Student: The target is bacterial 4a-hydroxytetrahydrobiopterin dehydratase: MWTEKDNRLQKTFKFKDFTQAFAFMTEVAFLAEKMNHHPDWRNVYNTVEISLSTHDAGNKVTEKDRQLAEAIDRLLSEKK

The starting minibinder is: HLSFKERAEIYANYAVEIAKRYLGEGVELSTDLREVPDPYADTPEALKPNQRVFELTIYRVENGKRRKLVKFDFTLR

Folding the sequences together gives this model.
Amino acid sequence: MWTEKDNRLQKTFKFKDFTQAFAFMTEVAFLAEKMNHHPDWRNVYNTVEISLSTHDAGNKVTEKDRQLAEAIDRLLSEKK
Amino acid sequence: HLSFKERAEIYANYAVEIAKRYLGEGVELSTDLREVPDPYADTPEALKPNQRVFELTIYRVENGKRRKLVKFDFTLR
């Protein structure tokens, strides 16, 4: 579940191992390029923390952030 | 037994395989991989000394020229 806090949408994703986390990050990177909107994230081993905001709107949450968040969630649900 | 750089290169190759699933198997790709400083080094969330950050850039190669597709960093331990 994405949490809206401090003008950011944030979600932490945990994977079985780093290989799965890495594949996810790679896929999200391509998704972000397709949508021309890029997340901030932090990866530590099998954990990926994603933070979304729109810099050119004053570092706040916009519809672009919500659309990317939805697309990221859809990416994981379609891999089931 | 593998170094951080060697392991990062294995993952860079894996990222190329993933990229081809998105772009097509016939696409020509190239990568740059470099170790970079911890972006959170000045925060309470700073990485431990046994963790390293790498930046991967993937390019599409067309007619001998490279166009950047994606760039992201990842952490190994």
């Amino acid at each position: 579940m994405w949490t809206e806090k401090d003008n950011r949408l944030q979600k932490t994703f945990k994977f079985k191992d780093f290989t799965q986390a890495f594949a996810f990050m790679t896929e999200v990177a391509f998704l972000a390029e397709k949508m021309n909107h890029h997340p901030d994230w932090r990866n530590v081993y099998n954990t990926v923390e994603i933070s979304l905001s729109t810099h050119d709107a004053g570092n706040k949450v916009t519809e672009k952030d919500r659309q990317l968040a939805e697309a990221i969630d859809r990416l994981l649900s379609e891999k089931k | 037994h593998l170094s951080f750089k060697e392991r990062a290169e294995i993952y860079a190759n894996y990222a190329v395989e993933i990229a081809k699933r998105y772009l097509g198997e016939g696409v020509e790709l190239s990568t740059d991989l470099r170790e970079v400083p911890d972006p959170y080094a000045d925060t309470p969330e700073a990485l431990k000394p046994n963790q390293r950050v790498f930046e991967l850039t993937i390019y599409r190669v067309e007619n001998g020229k490279r166009r950047k597709l994606v760039k992201f960093d990842f952490t190994l331990r």

Tutor: Every structure and effect on binding here comes from a prediction model, not a laboratory measurement.

Student: The first step is I18N with D73L. The binder's helical I18 touches target A23 and T26, and its strand residue D73 has a backbone hydrogen bond to target W41. Would binding be unaffected?

Tutor: No, predicted binding drops sharply, so the start remains the incumbent, our best design so far. N18 reaches only target T26, and L73 loses the bond. Either loss could contribute.

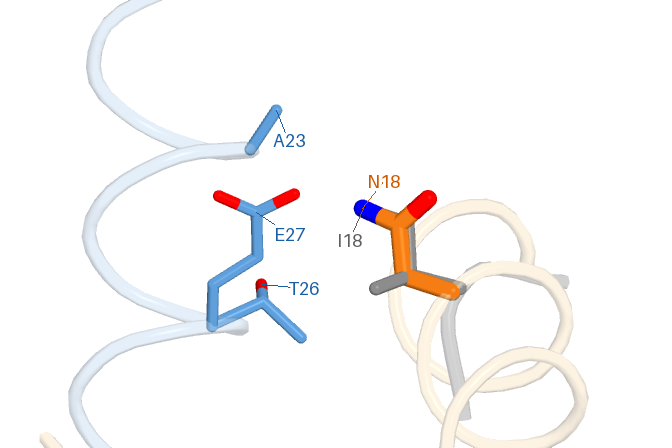
I18N by target A23, T26 and E27, with the old side chain gray, the new orange and target residues blue. Only one of the repeated predictions is pictured each time, with dashes for its possible hydrogen bonds; the text counts only contacts that most of the models share.

Student: Binder A15 touches target F22, binder L76 touches target F18, and the strand's F72 nestles among target F22, M25, T26, A29 and W41. Do A15L, F72M and L76I improve binding?

Tutor: No, predicted binding declines greatly. The binder cannot be placed reliably, so crowding by the larger L15 is only a guess.

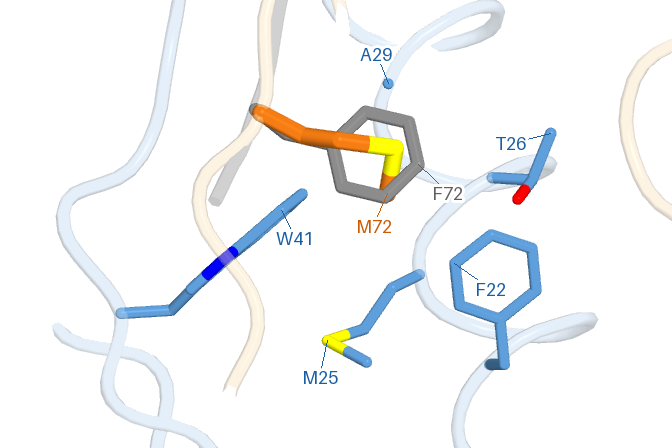
F72M overlaid on the earlier pose, with target F22, M25, T26, A29 and W41.

Student: Binder V70 touches target A29, F30 and E33, T75 hydrogen-bonds to target N43, and R77 touches target Y45. Following V70W, T75I and R77K, how does binding compare?

Tutor: It is predicted to be worse. W70 and K77 keep those partners, but I75 loses the hydrogen bonds, and binder A19 and L69 leave target F30. Both the missing hydroxyl and tryptophan's bulk may matter.

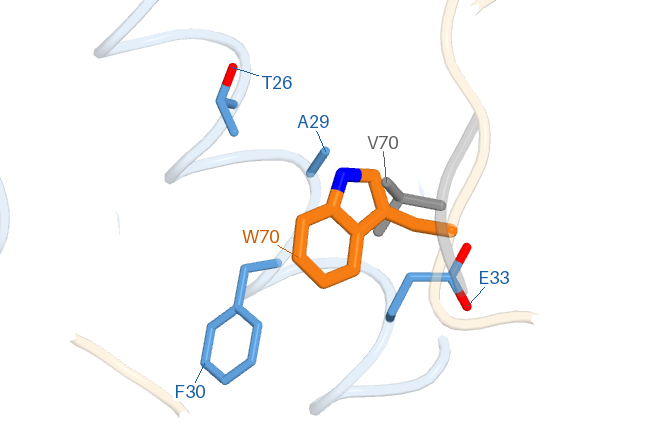
V70W with target T26, A29, F30 and E33.

Student: The binder's loop residue E45 salt-bridges target R42, while A15 and D73 meet target F22 and W41. Would A15G, E45R and D73K leave binding unaffected?

Tutor: No, predicted binding rises, and this becomes the incumbent. R45 keeps a backbone bond to target R42 and gains a salt bridge to target E49, which may outweigh having two arginines close together. G15 and K73 only graze the target, though no mutation is isolated.

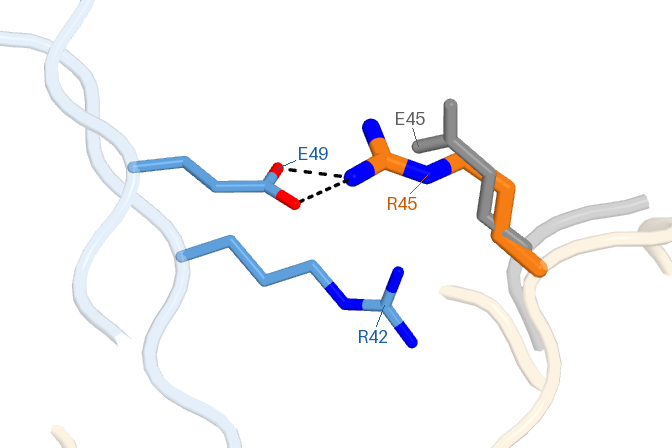
E45R with target R42 and E49.

Student: Do Y14T, I18Y and A46Q improve on that? Binder Y14 covers target T19, F22 and A23, I18 meets target A23 and T26, and A46 skims target R42.

Tutor: No, modelled binding declines. Y18 and Q46 keep similar contacts, but T14 reaches only target F22, suggesting that the broad ring is missed.

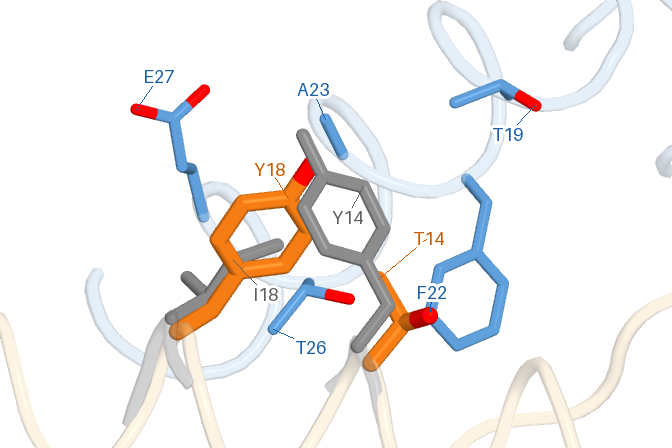
I18Y and Y14T with target T19, F22, A23, T26 and E27.

Student: In the binder's loops, Y40 rests on target R42, Q51 brushes target V44, and R77 meets target Y45. How do Y40M, Q51R and R77P compare?

Tutor: Predicted binding is far worse. P77 keeps its partner, but R51 has none, M40 hardly reaches target R42, and binder R45 loses its hold on that arginine. The tyrosine may help organize this loop.

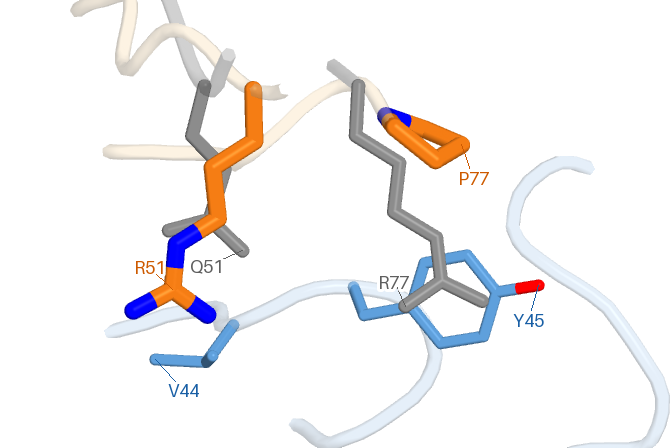
R77P and Q51R with target V44 and Y45.

Student: The binder's helical Y22 lies against target E27 and F30, while its S3 and G26 make no lasting contact. Is binding unaffected by S3T, Y22L and G26E?

Tutor: No, predicted binding rises, and all three carry forward. L22 keeps both partners, T3 and E26 stay off the interface, and binder T75 gains packing against target N43. Leucine may suit the hydrophobic target F30, but the contacts hardly explain the gain.

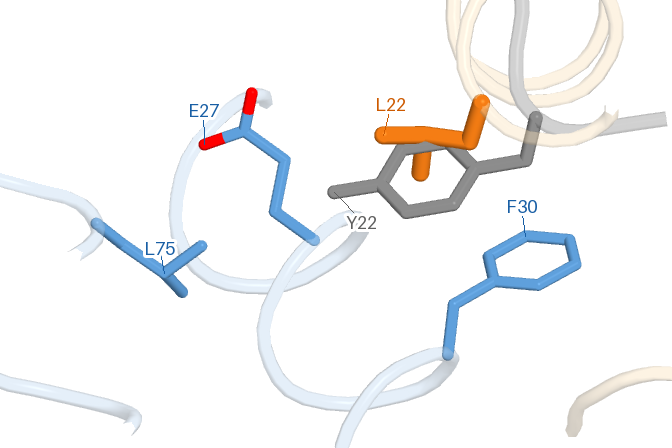
Y22L with target E27, F30 and L75.

Student: Do K48A, I58W and T75V improve binding? Binder K48 has no stable partner, I58 grazes target F30, and T75 runs along target N43, V44 and Y45.

Tutor: No, computed binding declines, although W58 packs against target T26 and F30. V75 keeps its backbone bonds but lacks the hydroxyl that bonded to target N43's backbone, a plausible cost. A backbone bond that the incumbent's K73 makes to target W41 also goes.

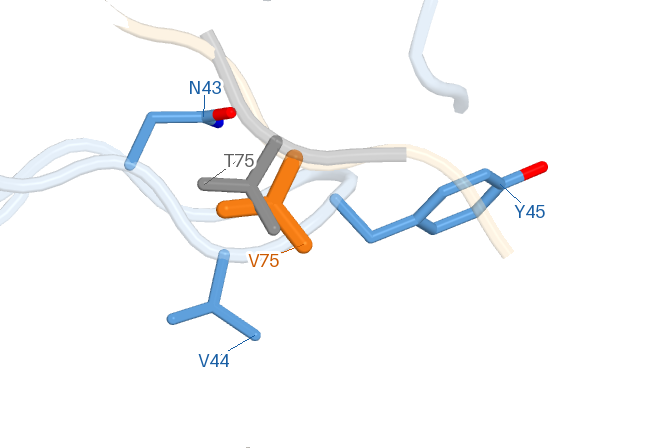
T75V with target N43, V44 and Y45.

Student: How does binding compare after F72L and T75V? Binder F72 fills the patch between the target's helix and W41, and T75 bonds to target N43 and Y45.

Tutor: It is predicted to be worse. L72 touches only target F22 and M25, while V75 loses the hydroxyl bond and the backbone bond to target Y45. The strand probably sits less snugly.

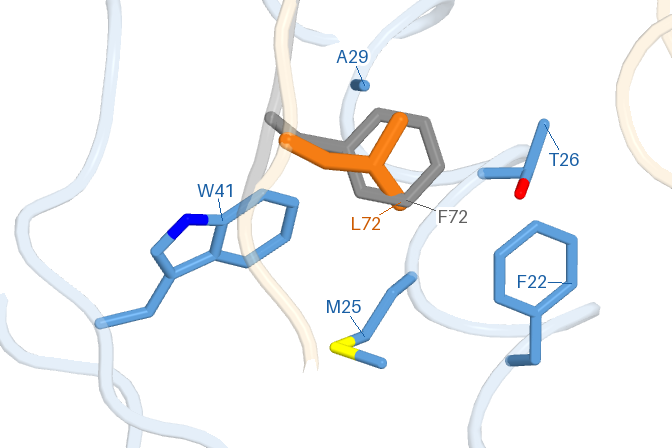
F72L with target F22, M25, T26, A29 and W41.

Student: Binder G15 skims target F22 and T26, A19 touches target F30, and F72 fills its patch. Would G15Y, A19W and F72S leave binding unaffected?

Tutor: No, predicted binding falls steeply, with no dependable placement. Large rings may not fit under the binder's helix, and serine offers little to a hydrophobic patch.

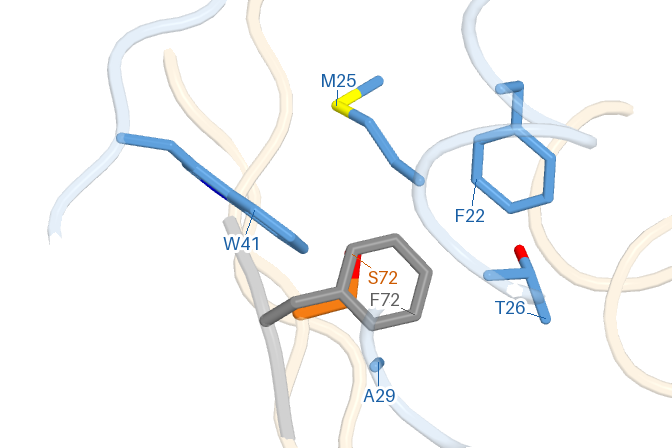
F72S overlaid on the earlier pose, with target F22, M25, T26, A29 and W41.

Student: The binder's loop residue A46 brushes target R42, and its strand residue V53 has no regular target contact. Do A46P and V53A improve binding?

Tutor: Yes, predicted binding improves, giving a new incumbent. Neither residue gains contacts, but binder Y40 now hydrogen-bonds to target N43's backbone, and Q51 settles against target V44. Proline may steady the loop, though A53 could also contribute.

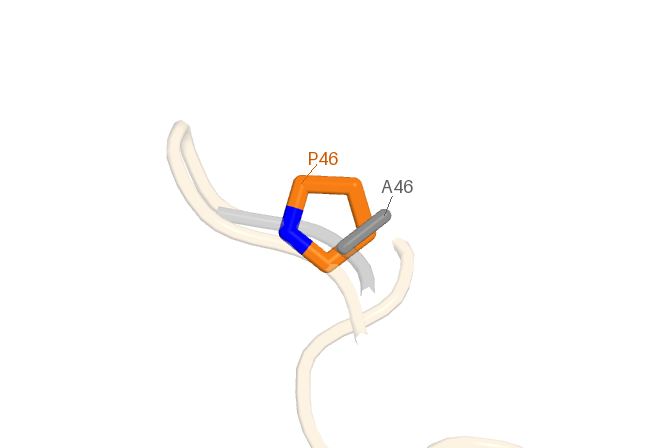
A46P, with no target residue near enough to draw.

Student: Following F72L, T75V and R77P, how does binding compare? The old residues span the target's W41 patch and its N43 to Y45 stretch.

Tutor: It is far worse in the model. L72 touches only target A29, V75 keeps just its backbone bond to target N43, and P77 still meets target Y45. Proline may compound the other mutations by distorting the strand's end.

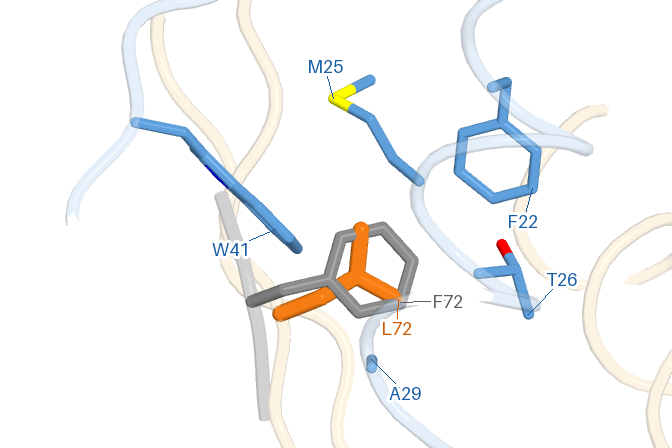
F72L with target F22, M25, T26, A29 and W41.

Student: Binder A12 and G15 lightly touch target F22, and T75 bonds to target N43 and Y45. Is binding unaffected by A12I, G15H and T75P?

Tutor: No, predicted binding drops greatly, and no trustworthy complex emerges. Proline lacks the backbone NH used in strand pairing, and the larger helix residues may crowd target F22.

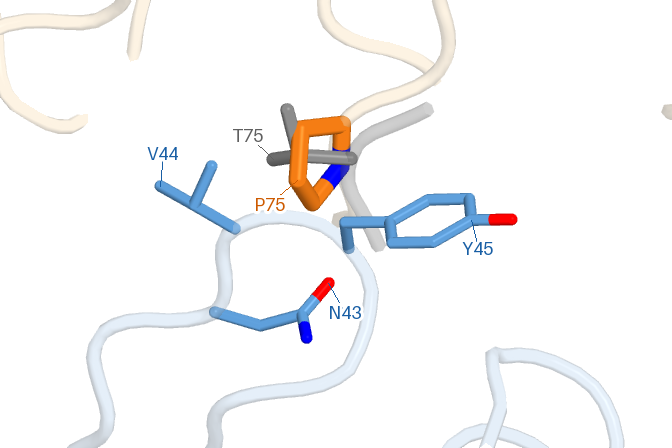
T75P overlaid on the earlier pose, with target N43, V44 and Y45.

Student: Do P46Y and V70N improve binding? Binder P46 grazes target R42, and V70 rests against target A29 and F30.

Tutor: No, computed binding declines sharply. N70 retains only target A29, Y46 has no lasting contact, and binder R45 loses its bonds to target R42 and E49. A looser loop and a polar group on a hydrophobic surface are both plausible causes.

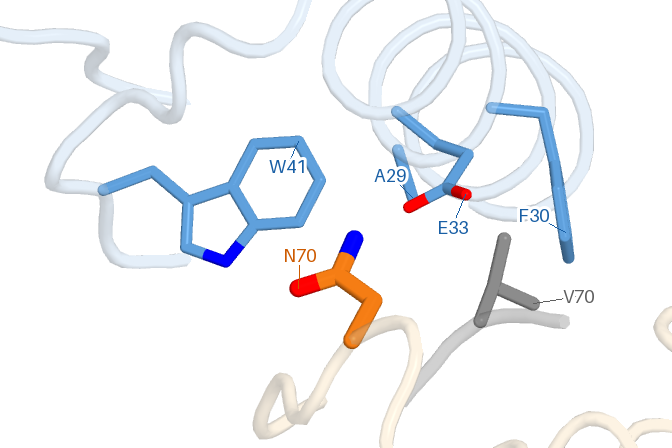
V70N with target A29, F30, E33 and W41.

Student: Binder L22 meets target F30, and the strand's F74 touches target F18, F22 and M25. How do L22P and F74I compare?

Tutor: Predicted binding is far worse. P22 loses contact, I74 misses target M25, and backbone bonds to target W41 and Y45 vanish. Proline probably disturbs the helix, while isoleucine may unsettle the strand.

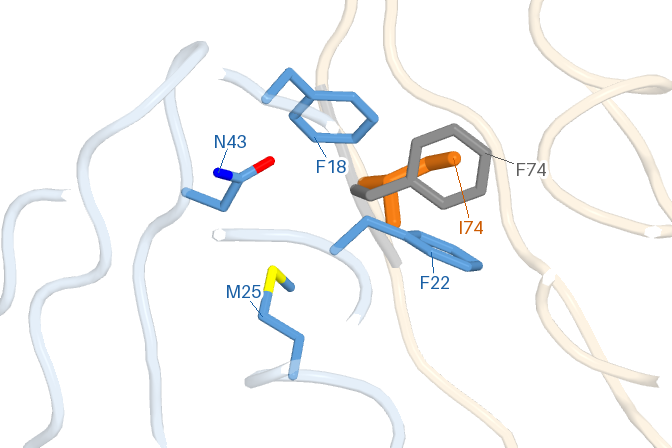
F74I with target F18, F22, M25 and N43.

Student: Would Y14L and F72L leave binding unaffected? Binder Y14 covers target T19, F22 and A23, and F72 occupies the patch beside target W41.

Tutor: No, modelled binding drops. L14 keeps only target F22, and L72 only target M25 and W41. The leucines seem to cover less than the rings.

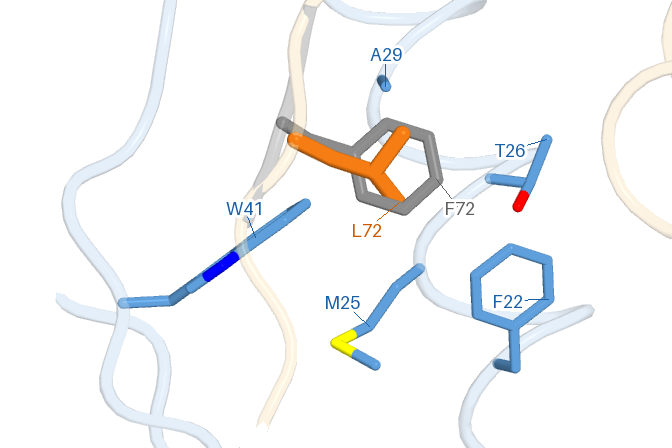
F72L with target F22, M25, T26, A29 and W41.

Student: Binder L23 skims target F30, and F74 touches target F18, F22 and M25. Do L23F and F74L improve binding?

Tutor: No, predicted binding declines, even though F23 packs against target F30. Like isoleucine, L74 misses target M25, and the backbone bond to target W41 goes again, suggesting that phenylalanine's reach matters.

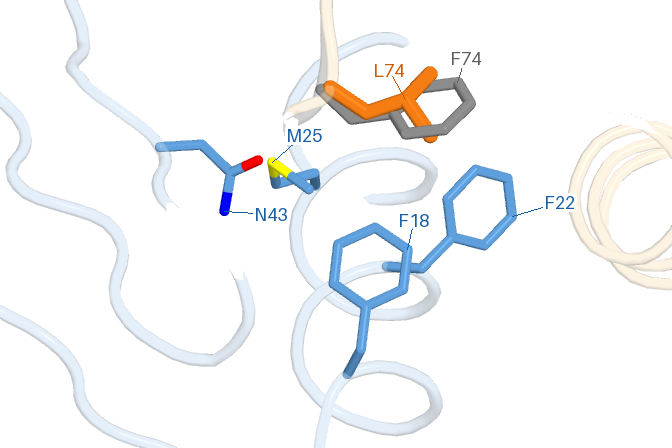
F74L with target F18, F22, M25 and N43.

Student: Binder L69 touches target F30, F72 fills its patch, and R77 meets target Y45. Following L69H, F72V and R77I, how does binding compare?

Tutor: It is predicted to be comparable, so the incumbent stays. H69 grazes target E33, V72 touches target M25 and T26, and I77 keeps its partner. New contacts may compensate: binder I18, Y40 and I58 reach target F22, W41 and F30, respectively. So a ring at binder position 72 is not always required.

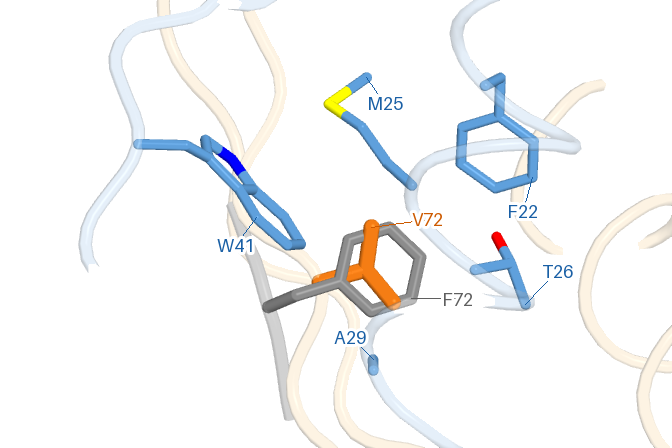
F72V with target F22, M25, T26, A29 and W41.

Student: Which design is best overall?

Tutor: The incumbent carrying S3T, A15G, Y22L, G26E, E45R, A46P, V53A and D73K, which is predicted to bind far better than the start: HLTFKERAEIYANYGVEIAKRLLGEEVELSTDLREVPDPYADTPRPLKPNQRAFELTIYRVENGKRRKLVKFKFTLR

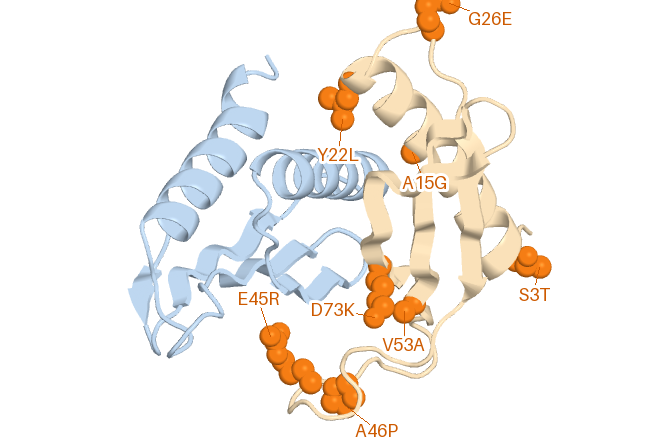
The final complex, target pale blue and binder pale orange, with side chains that differ from the start as orange spheres.

Student: What does this target want from a binder?

Tutor: The predictions favor hydrophobic cover for the target's helical face, from F18 to F30. The binder's helix supplies aromatic Y11 and Y14 and aliphatic I18 and L22, with small residues at 15 and 19. Its strand adds V70, F72, F74 and L76, although valine at 72 is tolerated in one combination.

They also favor backbone pairing along target W41 to Y45, with threonine at binder position 75 adding a hydroxyl bond. In the binder's loop, they favor Y40 against target R42, an arginine at 45 reaching target E49, and proline at 46.

Because the mutations come in groups, individual preferences remain inferences. Still, the predictions argue against bulk at binder position 15, asparagine at 18 or 70, smaller side chains at 14 or 74, and proline at 22, 75 or 77.